# Side-chain replacements in a minibinder against a phosphopantetheine-binding protein

The site on this phosphopantetheine-binding protein from Gammaproteobacteria poses a problem of mixed chemistry. Hydrophobic side chains lie beside charged groups and a glycine-containing loop, so a binder must cover nonpolar surface without stranding polar atoms away from water. All structures and outcomes here are a model's predictions, and none is a laboratory measurement.

Target sequence: RGYEAPQGETETLLAQIWSDLLQLERVSRHDQFFELGGHSLLAVSLMERMRQEGLEAEVKSLFKHPTLMEYAATTERMEIVL

Starting minibinder, 91 residues: SEEEEEEITEEELREVLRLLKKAAKILERQRKKDPKYARRIDQSLEYLEEMRDEIREALRGKKRPSPEFRFRIRLARLVLKEYLKYVKKKN

Predicted starting complex, target first:
């Protein structure tokens, strides 16, 4: 499947995080984290980065909804009160 | 306002050490299978060893667990448990 750019704010932010961690120039909304070379420790780093950006998702969602698009759909923006 | 946080236990720390050991073995196998990812895998193995060292220092009482450390260890526990299930299902 060809490249398709992230759509919307959550997909865009997640794609930036994924590309940084996976050392890729870009990430398609159809790419799968573990097929791009993701692994357990990168998944830990992913969750840490998501929290820093105010994003929250269940750990198991990454394994059940592996594409960027699908994972983003299960991700919530957390408003940090401060 | 102050929120009470549960301190991390020695059992929890030792469990994460065991999970990290398993993760290291999987990463070493992936390094052989996917040589184009070797550099990134090596960076991850370094991060893994740093985390194991921090846990060992906490177990020896040389490092007081910070809230950030407790969060990272508990996150690692959850992620590693789910990842090991995932790898097992793929077999």
């Amino acid at each position: 499947r060809g490249y398709e750019a992230p759509q919307g704010e959550t997909e865009t932010l997640l794609a930036q995080i994924w590309s940084d961690l996976l050392q890729l120039e870009r990430v398609s909304r159809h790419d799968q984290f573990f097929e791009l070379g993701g692994h357990s420790l990168l998944a830990v780093s992913l969750m840490e980065r998501m929290r820093q950006e105010g994003l929250e998702a269940e750990v198991k969602s990454l394994f059940k909804h592996p594409t960027l698009m699908e994972y983003a759909a299960t991700t919530e923006r957390m408003e940090i009160v401060l | 306002s102050e929120e009470e946080e549960e301190e991390i236990t020695e059992e929890e720390l030792r469990e994460v050490l065991r999970l990290l050991k398993k993760a290291a073995k999987i990463l070493e196998r992936q390094r052989k299978k996917d040589p184009k990812y070797a550099r990134r895998i090596d960076q991850s193995l370094e991060y893994l060893e740093e985390m194991r060292d921090e846990i060992r220092e906490a177990l020896r009482g040389k490092k007081r667990p910070s809230p950030e450390f407790r969060f990272r260890i508990r996150l690692a526990r959850l992620v590693l448990k789910e990842y090991l299930k995932y790898v097992k299902k793929k077999n």

Binder helices 2 and 3 initially meet the target around His39 and Leu41, while helix 4 covers a surface running from the target's Arg51 to its Phe63. Every replacement is made in the binder, and each variant is built on and compared with the best design so far.

## 1. Position 44

Changing serine 44 to alanine weakens predicted binding. This helix 3 serine donates or accepts a hydrogen bond with target His39, which alanine cannot do. The variant has no reliably modelled placement, so the lost bond is only a plausible cause.

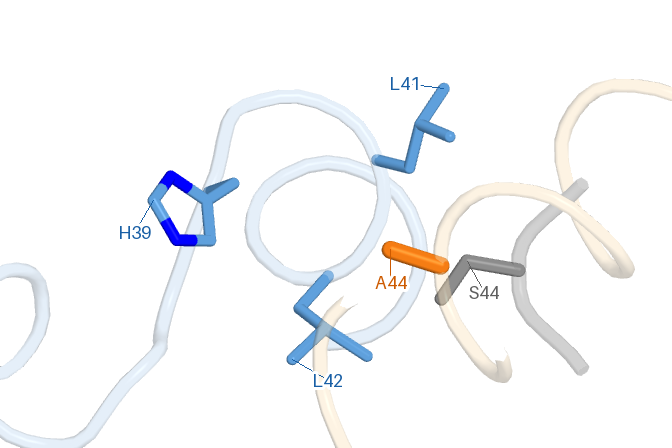
Serine 44 to alanine near target His39, Leu41 and Leu42, with the old side chain gray, the new one orange and target residues blue. These views use one predicted model apiece and draw its polar contacts as dashes; the text counts only contacts that most of the models share.

## 2. Position 75

Leucine 75 to phenylalanine is inferior by the score. From helix 4, the leucine rests against target Val44, Met47 and Glu48. A rigid ring may fit this space poorly, although the variant's structure is too uncertain to show a clash.

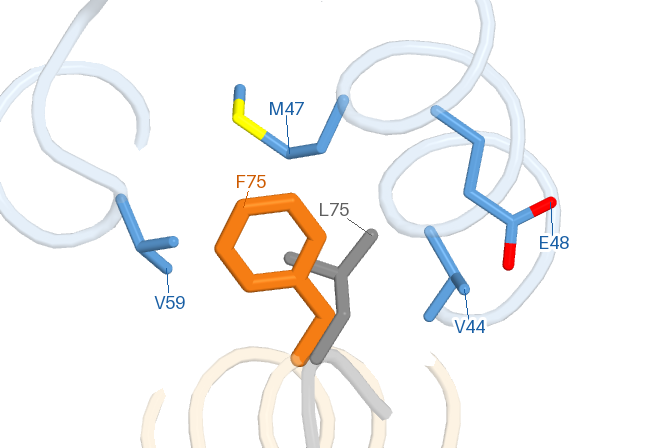
Leucine 75 to phenylalanine beside target Val44, Met47, Glu48 and Val59.

## 3. Position 83

The predicted effect of changing tyrosine 83 to phenylalanine is negative. This helix 4 tyrosine lies against target Phe34, His39, Ser40 and Phe63, and the model cannot settle on a complex after its replacement. Only the hydroxyl is removed, suggesting that it matters even though no hydrogen bond to the target is identified.

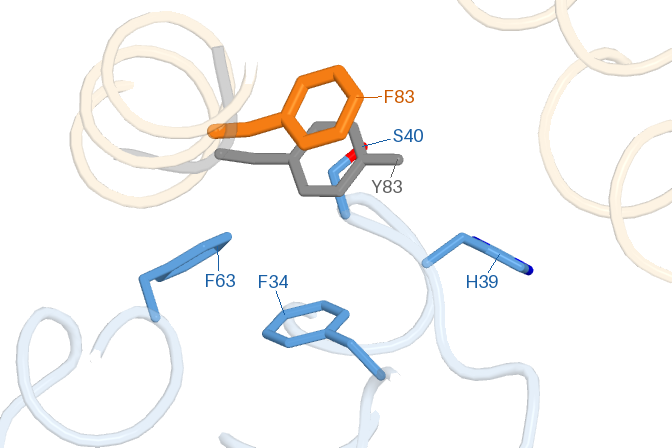
Tyrosine 83 to phenylalanine among target Phe34, His39, Ser40 and Phe63.

## 4. Position 40

Predicted affinity decreases on changing arginine 40 to valine. The arginine reaches from helix 3 to hydrogen-bond with the backbone of target Leu22 and Gly37, also touching Leu22, Gln23 and Leu42. Valine's contacts are unresolved, but it has neither the length nor the side-chain donors for those bonds.

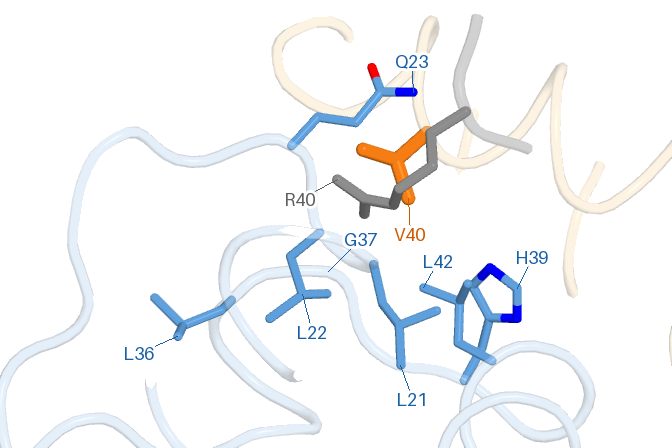
Arginine 40 to valine near target Leu22, Gln23, Gly37 and Leu42.

## 5. Positions 40 and 83

Arginine 40 to glutamine, together with tyrosine 83 to leucine, is predicted to be damaging. Glutamine is shorter than the arginine that reaches the target backbone, and leucine offers no ring to target Phe34 and Phe63. The binder's placement is uncertain, and the two effects cannot be separated.

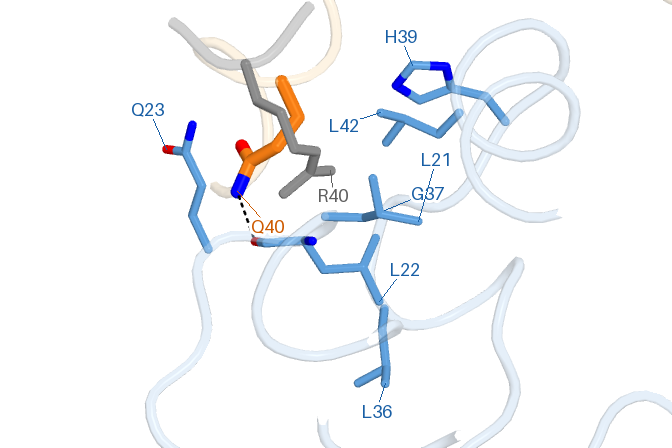
Arginine 40 to glutamine near target Leu22, Gln23, Gly37 and Leu42.

## 6. Position 78

With leucine 78 changed to tyrosine, predicted binding is weaker. The helix 4 leucine only grazes target Val59, and the larger tyrosine yields no dependable model of the complex. The contacts do not explain the decline.

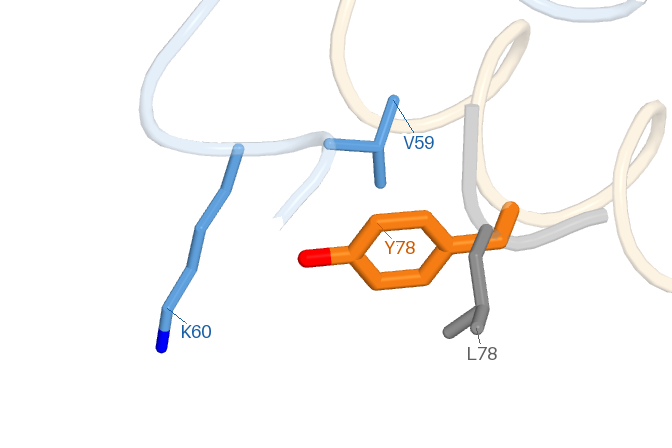
Leucine 78 to tyrosine beside target Val59 and Lys60.

## 7. Position 47

Tyrosine 47 to aspartate is predicted to be tolerated, with essentially no change. The helix 3 ring leans on target Leu41, whereas aspartate scarcely reaches it, and binder Gln43 loses its hydrogen bond to target Gln23. Both interactions appear dispensable, but without a gain the replacement is not kept.

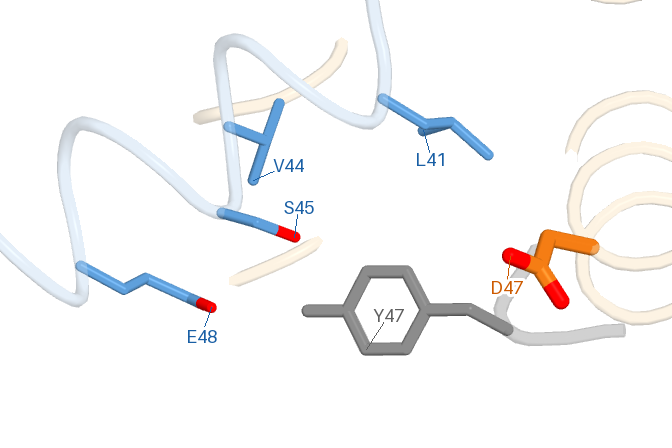
Tyrosine 47 to aspartate near target Leu41, Val44, Ser45 and Glu48.

## 8. Position 40

Changing arginine 40 to histidine gives a variant that is inferior by the score. Its position on the target is poorly defined. Histidine can donate hydrogen bonds, but its short, usually neutral side chain probably cannot reproduce arginine's bonds to the backbone of target Leu22 and Gly37.

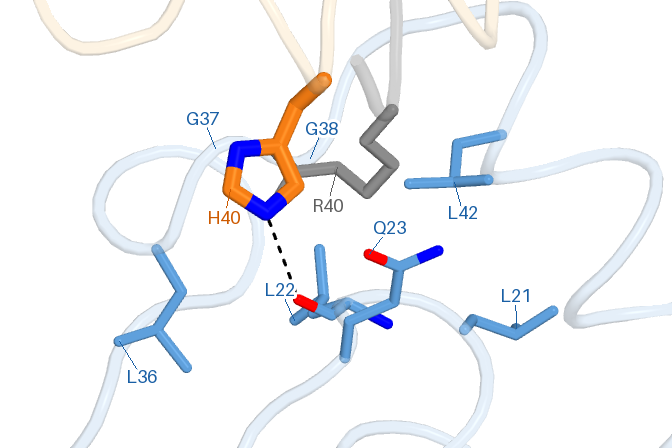
Arginine 40 to histidine near target Leu22, Gln23, Gly37 and Gly38.

## 9. Position 82

Glutamate 82 to lysine sharply decreases predicted affinity. The glutamate, on helix 4, lies against target Val59, Lys60 and Phe63. Reversing its charge could repel target Lys60, but no salt bridge is identified beforehand and no trustworthy arrangement emerges afterwards.

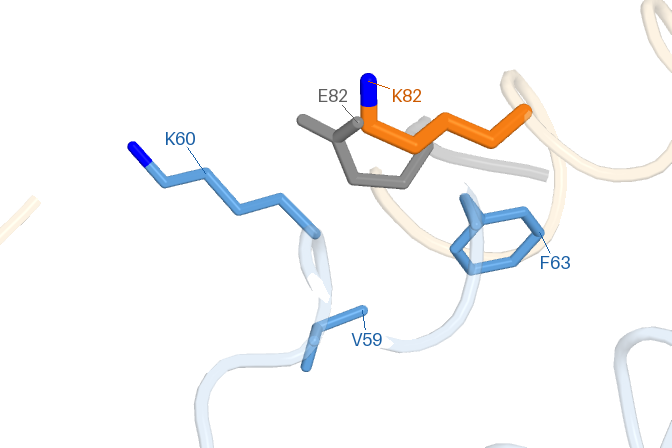
Glutamate 82 to lysine beside target Val59, Lys60 and Phe63.

## 10. Position 23

Alanine 23 to leucine increases predicted affinity. On helix 2, alanine merely brushes target Ser40, whereas leucine reaches target Leu41. Binder Leu20 and Met51 also close onto Leu41 and binder Ser44 settles against target His39, although binder Arg40 leaves target Leu42. Better burial of Leu41 probably explains the gain, and this variant becomes the best design so far.

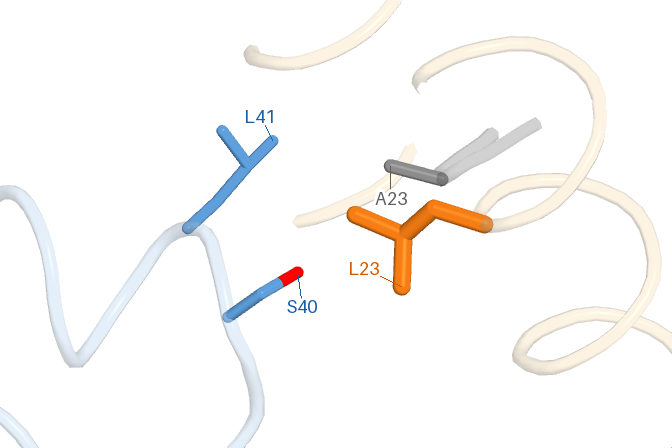
Alanine 23 to leucine beside target Ser40 and Leu41.

## 11. Position 79

Predicted binding becomes much stronger on changing valine 79 to methionine. In the current design, this helix 4 valine touches target Ser40, Val44 and Val59. Methionine keeps those neighbours and adds target Ala43, Met47 and Phe63. Its long, flexible side chain appears to fill a largely hydrophobic hollow that valine leaves partly empty. The replacement is carried forward.

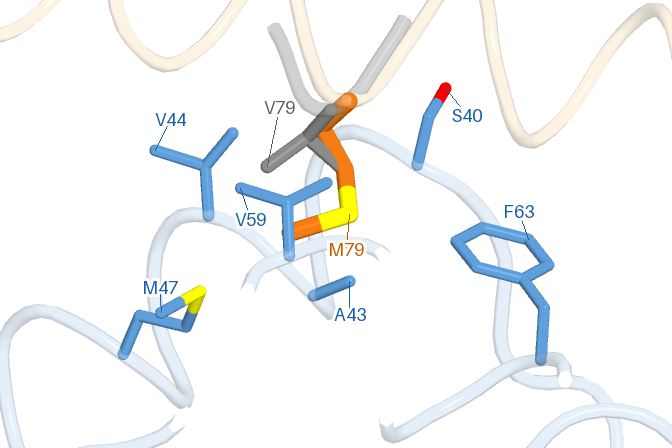
Valine 79 to methionine among target Ser40, Ala43, Val44, Met47, Val59 and Phe63.

## 12. Position 82

Glutamate 82 to proline is predicted to be severely damaging. Proline retains target Phe63 but loses Val59 and Lys60, and binder Met79 parts from target Met47. Lacking a backbone amide hydrogen, proline may distort helix 4. Like lysine, it also removes the negative charge beside target Lys60.

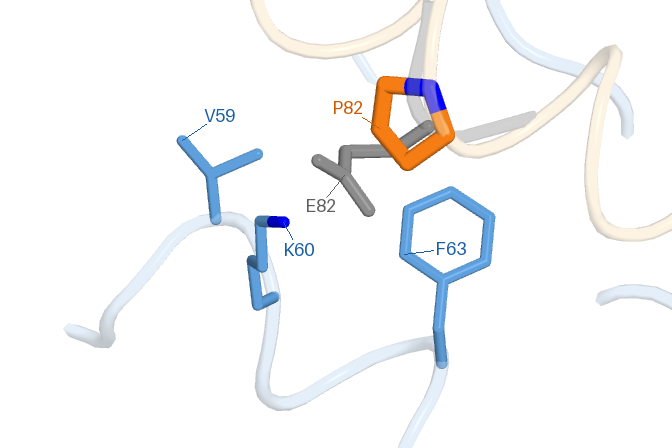
Glutamate 82 to proline beside target Val59, Lys60 and Phe63.

## 13. Positions 23 and 40

Combining leucine 23 to isoleucine with arginine 40 to leucine greatly weakens predicted binding. Isoleucine keeps target Leu41 and adds Ser40. Binder Leu40 touches target Leu22, Gln23, Gly37 and Leu42, but lacks arginine's backbone bonds, which in the current design go to Leu22 and Leu36.

Binder Tyr37 gains target Leu36, while binder Ser44, Met51 and Met79 lose packing against target His39, Leu41 and Met47, respectively. The disturbance is widespread and cannot be assigned to either replacement alone.

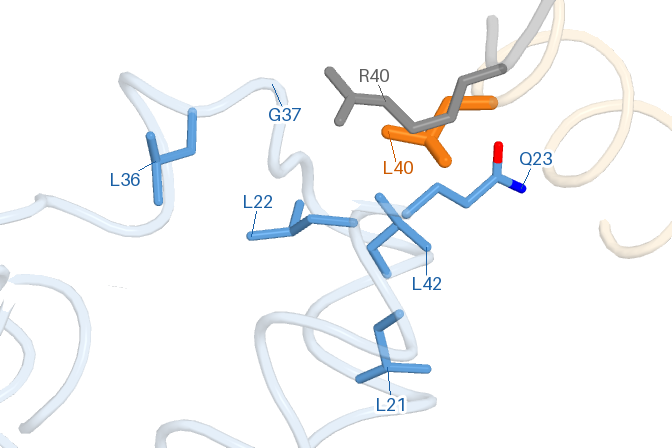
Arginine 40 to leucine near target Leu22, Gln23, Leu36, Gly37 and Leu42.

## 14. Position 44

In the design carrying Leu23 and Met79, serine 44 to alanine has a strongly negative predicted effect. Serine both hydrogen-bonds to target His39 and sits against it, while alanine only skims target His39 and Leu41. The hydroxyl probably provides an anchor that packing elsewhere cannot replace.

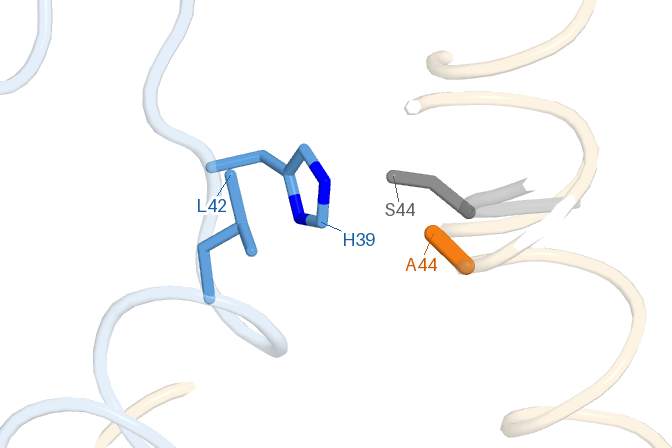
Serine 44 to alanine near target His39 and Leu42.

## 15. Position 40

Arginine 40 to serine lowers predicted affinity. Serine makes only glancing contact with target Leu21, Gln23 and Leu42, and the bonds to the target backbone disappear. Binder Tyr37 comes to rest on target Leu36, apparently without compensating. Polarity without reach seems insufficient.

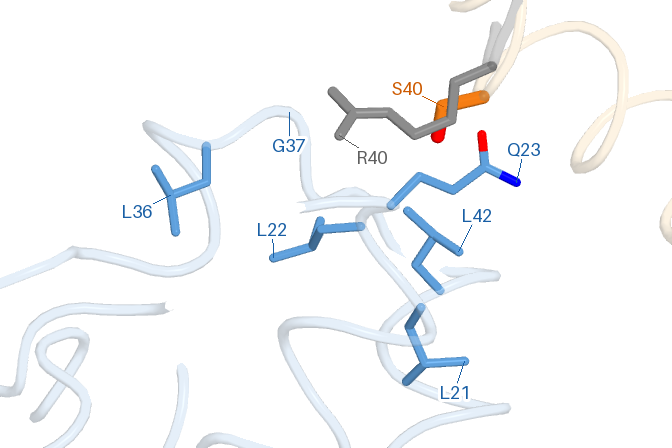
Arginine 40 to serine near target Leu21, Leu22, Gln23, Leu36 and Leu42.

## 16. Positions 40 and 65

Arginine 40 to serine, paired with proline 65 to valine, is inferior by the score. Position 65 lies in a binder loop and has no persistent target contact with either residue. The contact changes match those of serine alone, so the missing arginine probably accounts for the decline.

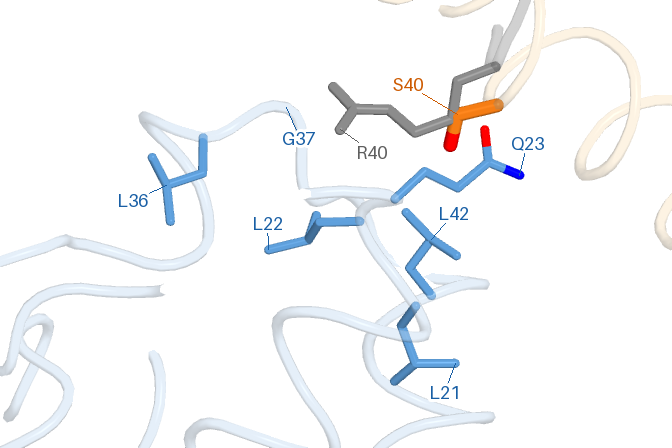
Arginine 40 to serine near target Leu21, Leu22, Gln23, Leu36 and Leu42.

## 17. Positions 47 and 51

Tyrosine 47 to aspartate, with methionine 51 to phenylalanine, is predicted to be advantageous. On helix 3, aspartate largely withdraws from target Leu41, while phenylalanine takes over methionine's contact with it. Binder Arg72 gains packing against target Val44 and Glu48, but binder Leu20 leaves Leu41 and binder Gln43 loses its bond to target Gln23.

The ring may cover Leu41 more effectively. However, phenylalanine is never tested alone, and aspartate was neutral only in an earlier design, so the gain belongs to the pair. Both are kept.

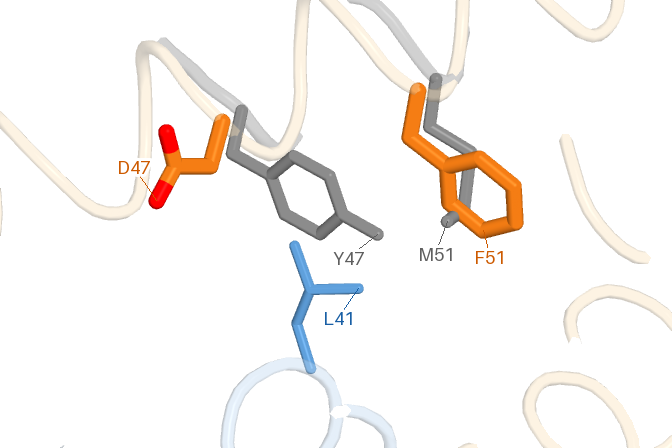
Methionine 51 to phenylalanine and tyrosine 47 to aspartate beside target Leu41.

## 18. Position 44

With Asp47 and Phe51 present, changing serine 44 to alanine makes predicted binding far weaker. Alanine still sits against target His39, but the hydrogen bond is gone. Since the packing survives, the result points to that bond as serine's main contribution.

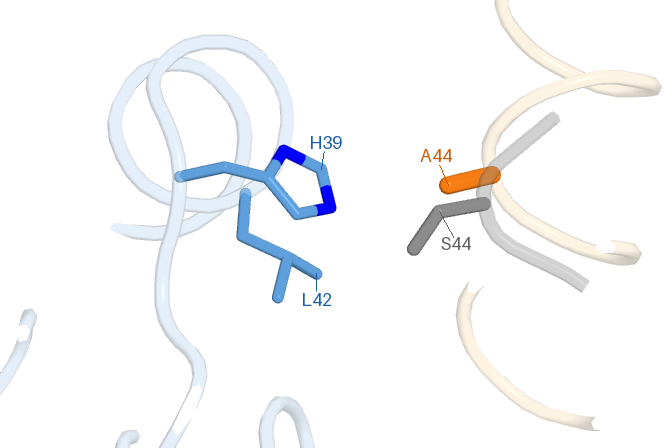
Serine 44 to alanine near target His39 and Leu42.

## What the target asks of a binder

The best design overall is variant 17, which carries alanine 23 to leucine, tyrosine 47 to aspartate, methionine 51 to phenylalanine and valine 79 to methionine. It is far superior to the start by the score, and its interface is predicted with confidence.

Its sequence: SEEEEEEITEEELREVLRLLKKLAKILERQRKKDPKYARRIDQSLEDLEEFRDEIREALRGKKRPSPEFRFRIRLARLMLKEYLKYVKKKN

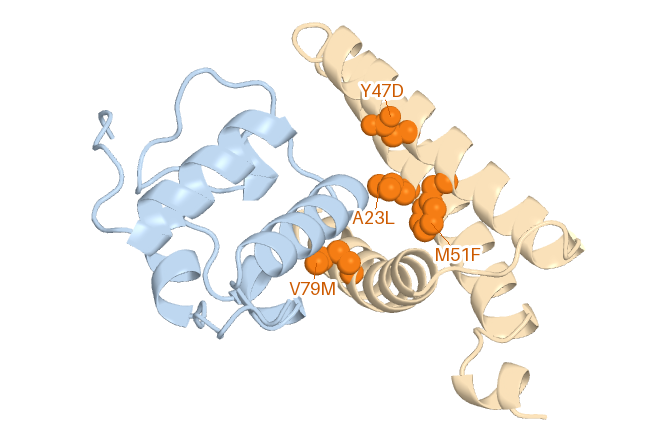
The whole final complex, with the target pale blue, the binder pale orange and side chains that differ from the start as orange spheres.

The predictions favor a hydrophobic centre with specific polar anchors. Binder position 79 benefits from a long, flexible nonpolar side chain reaching target Ala43, Met47 and Phe63. Around target Leu41, they favor leucine at binder position 23 and the pairing of Phe51 with Asp47, although Leu23 is not among the final model's clear contacts. The anchors are binder Ser44, hydrogen-bonded to target His39, and binder Arg40, which reaches the backbone of target Leu22 and Leu36.

Along binder helix 4, the predictions favor retaining leucines at 75 and 78, Glu82 beside target Lys60, and Tyr83 against target Phe34 and Phe63. Binder Phe71, Tyr86 and Arg72, which forms a salt bridge with target Glu48, extend this surface but remain untested. The changes to avoid, on these predictions, are removing the hydroxyl at binder position 44 or 83, shortening the arginine at 40, placing an aromatic ring at 75 or 78, and introducing lysine or proline at 82.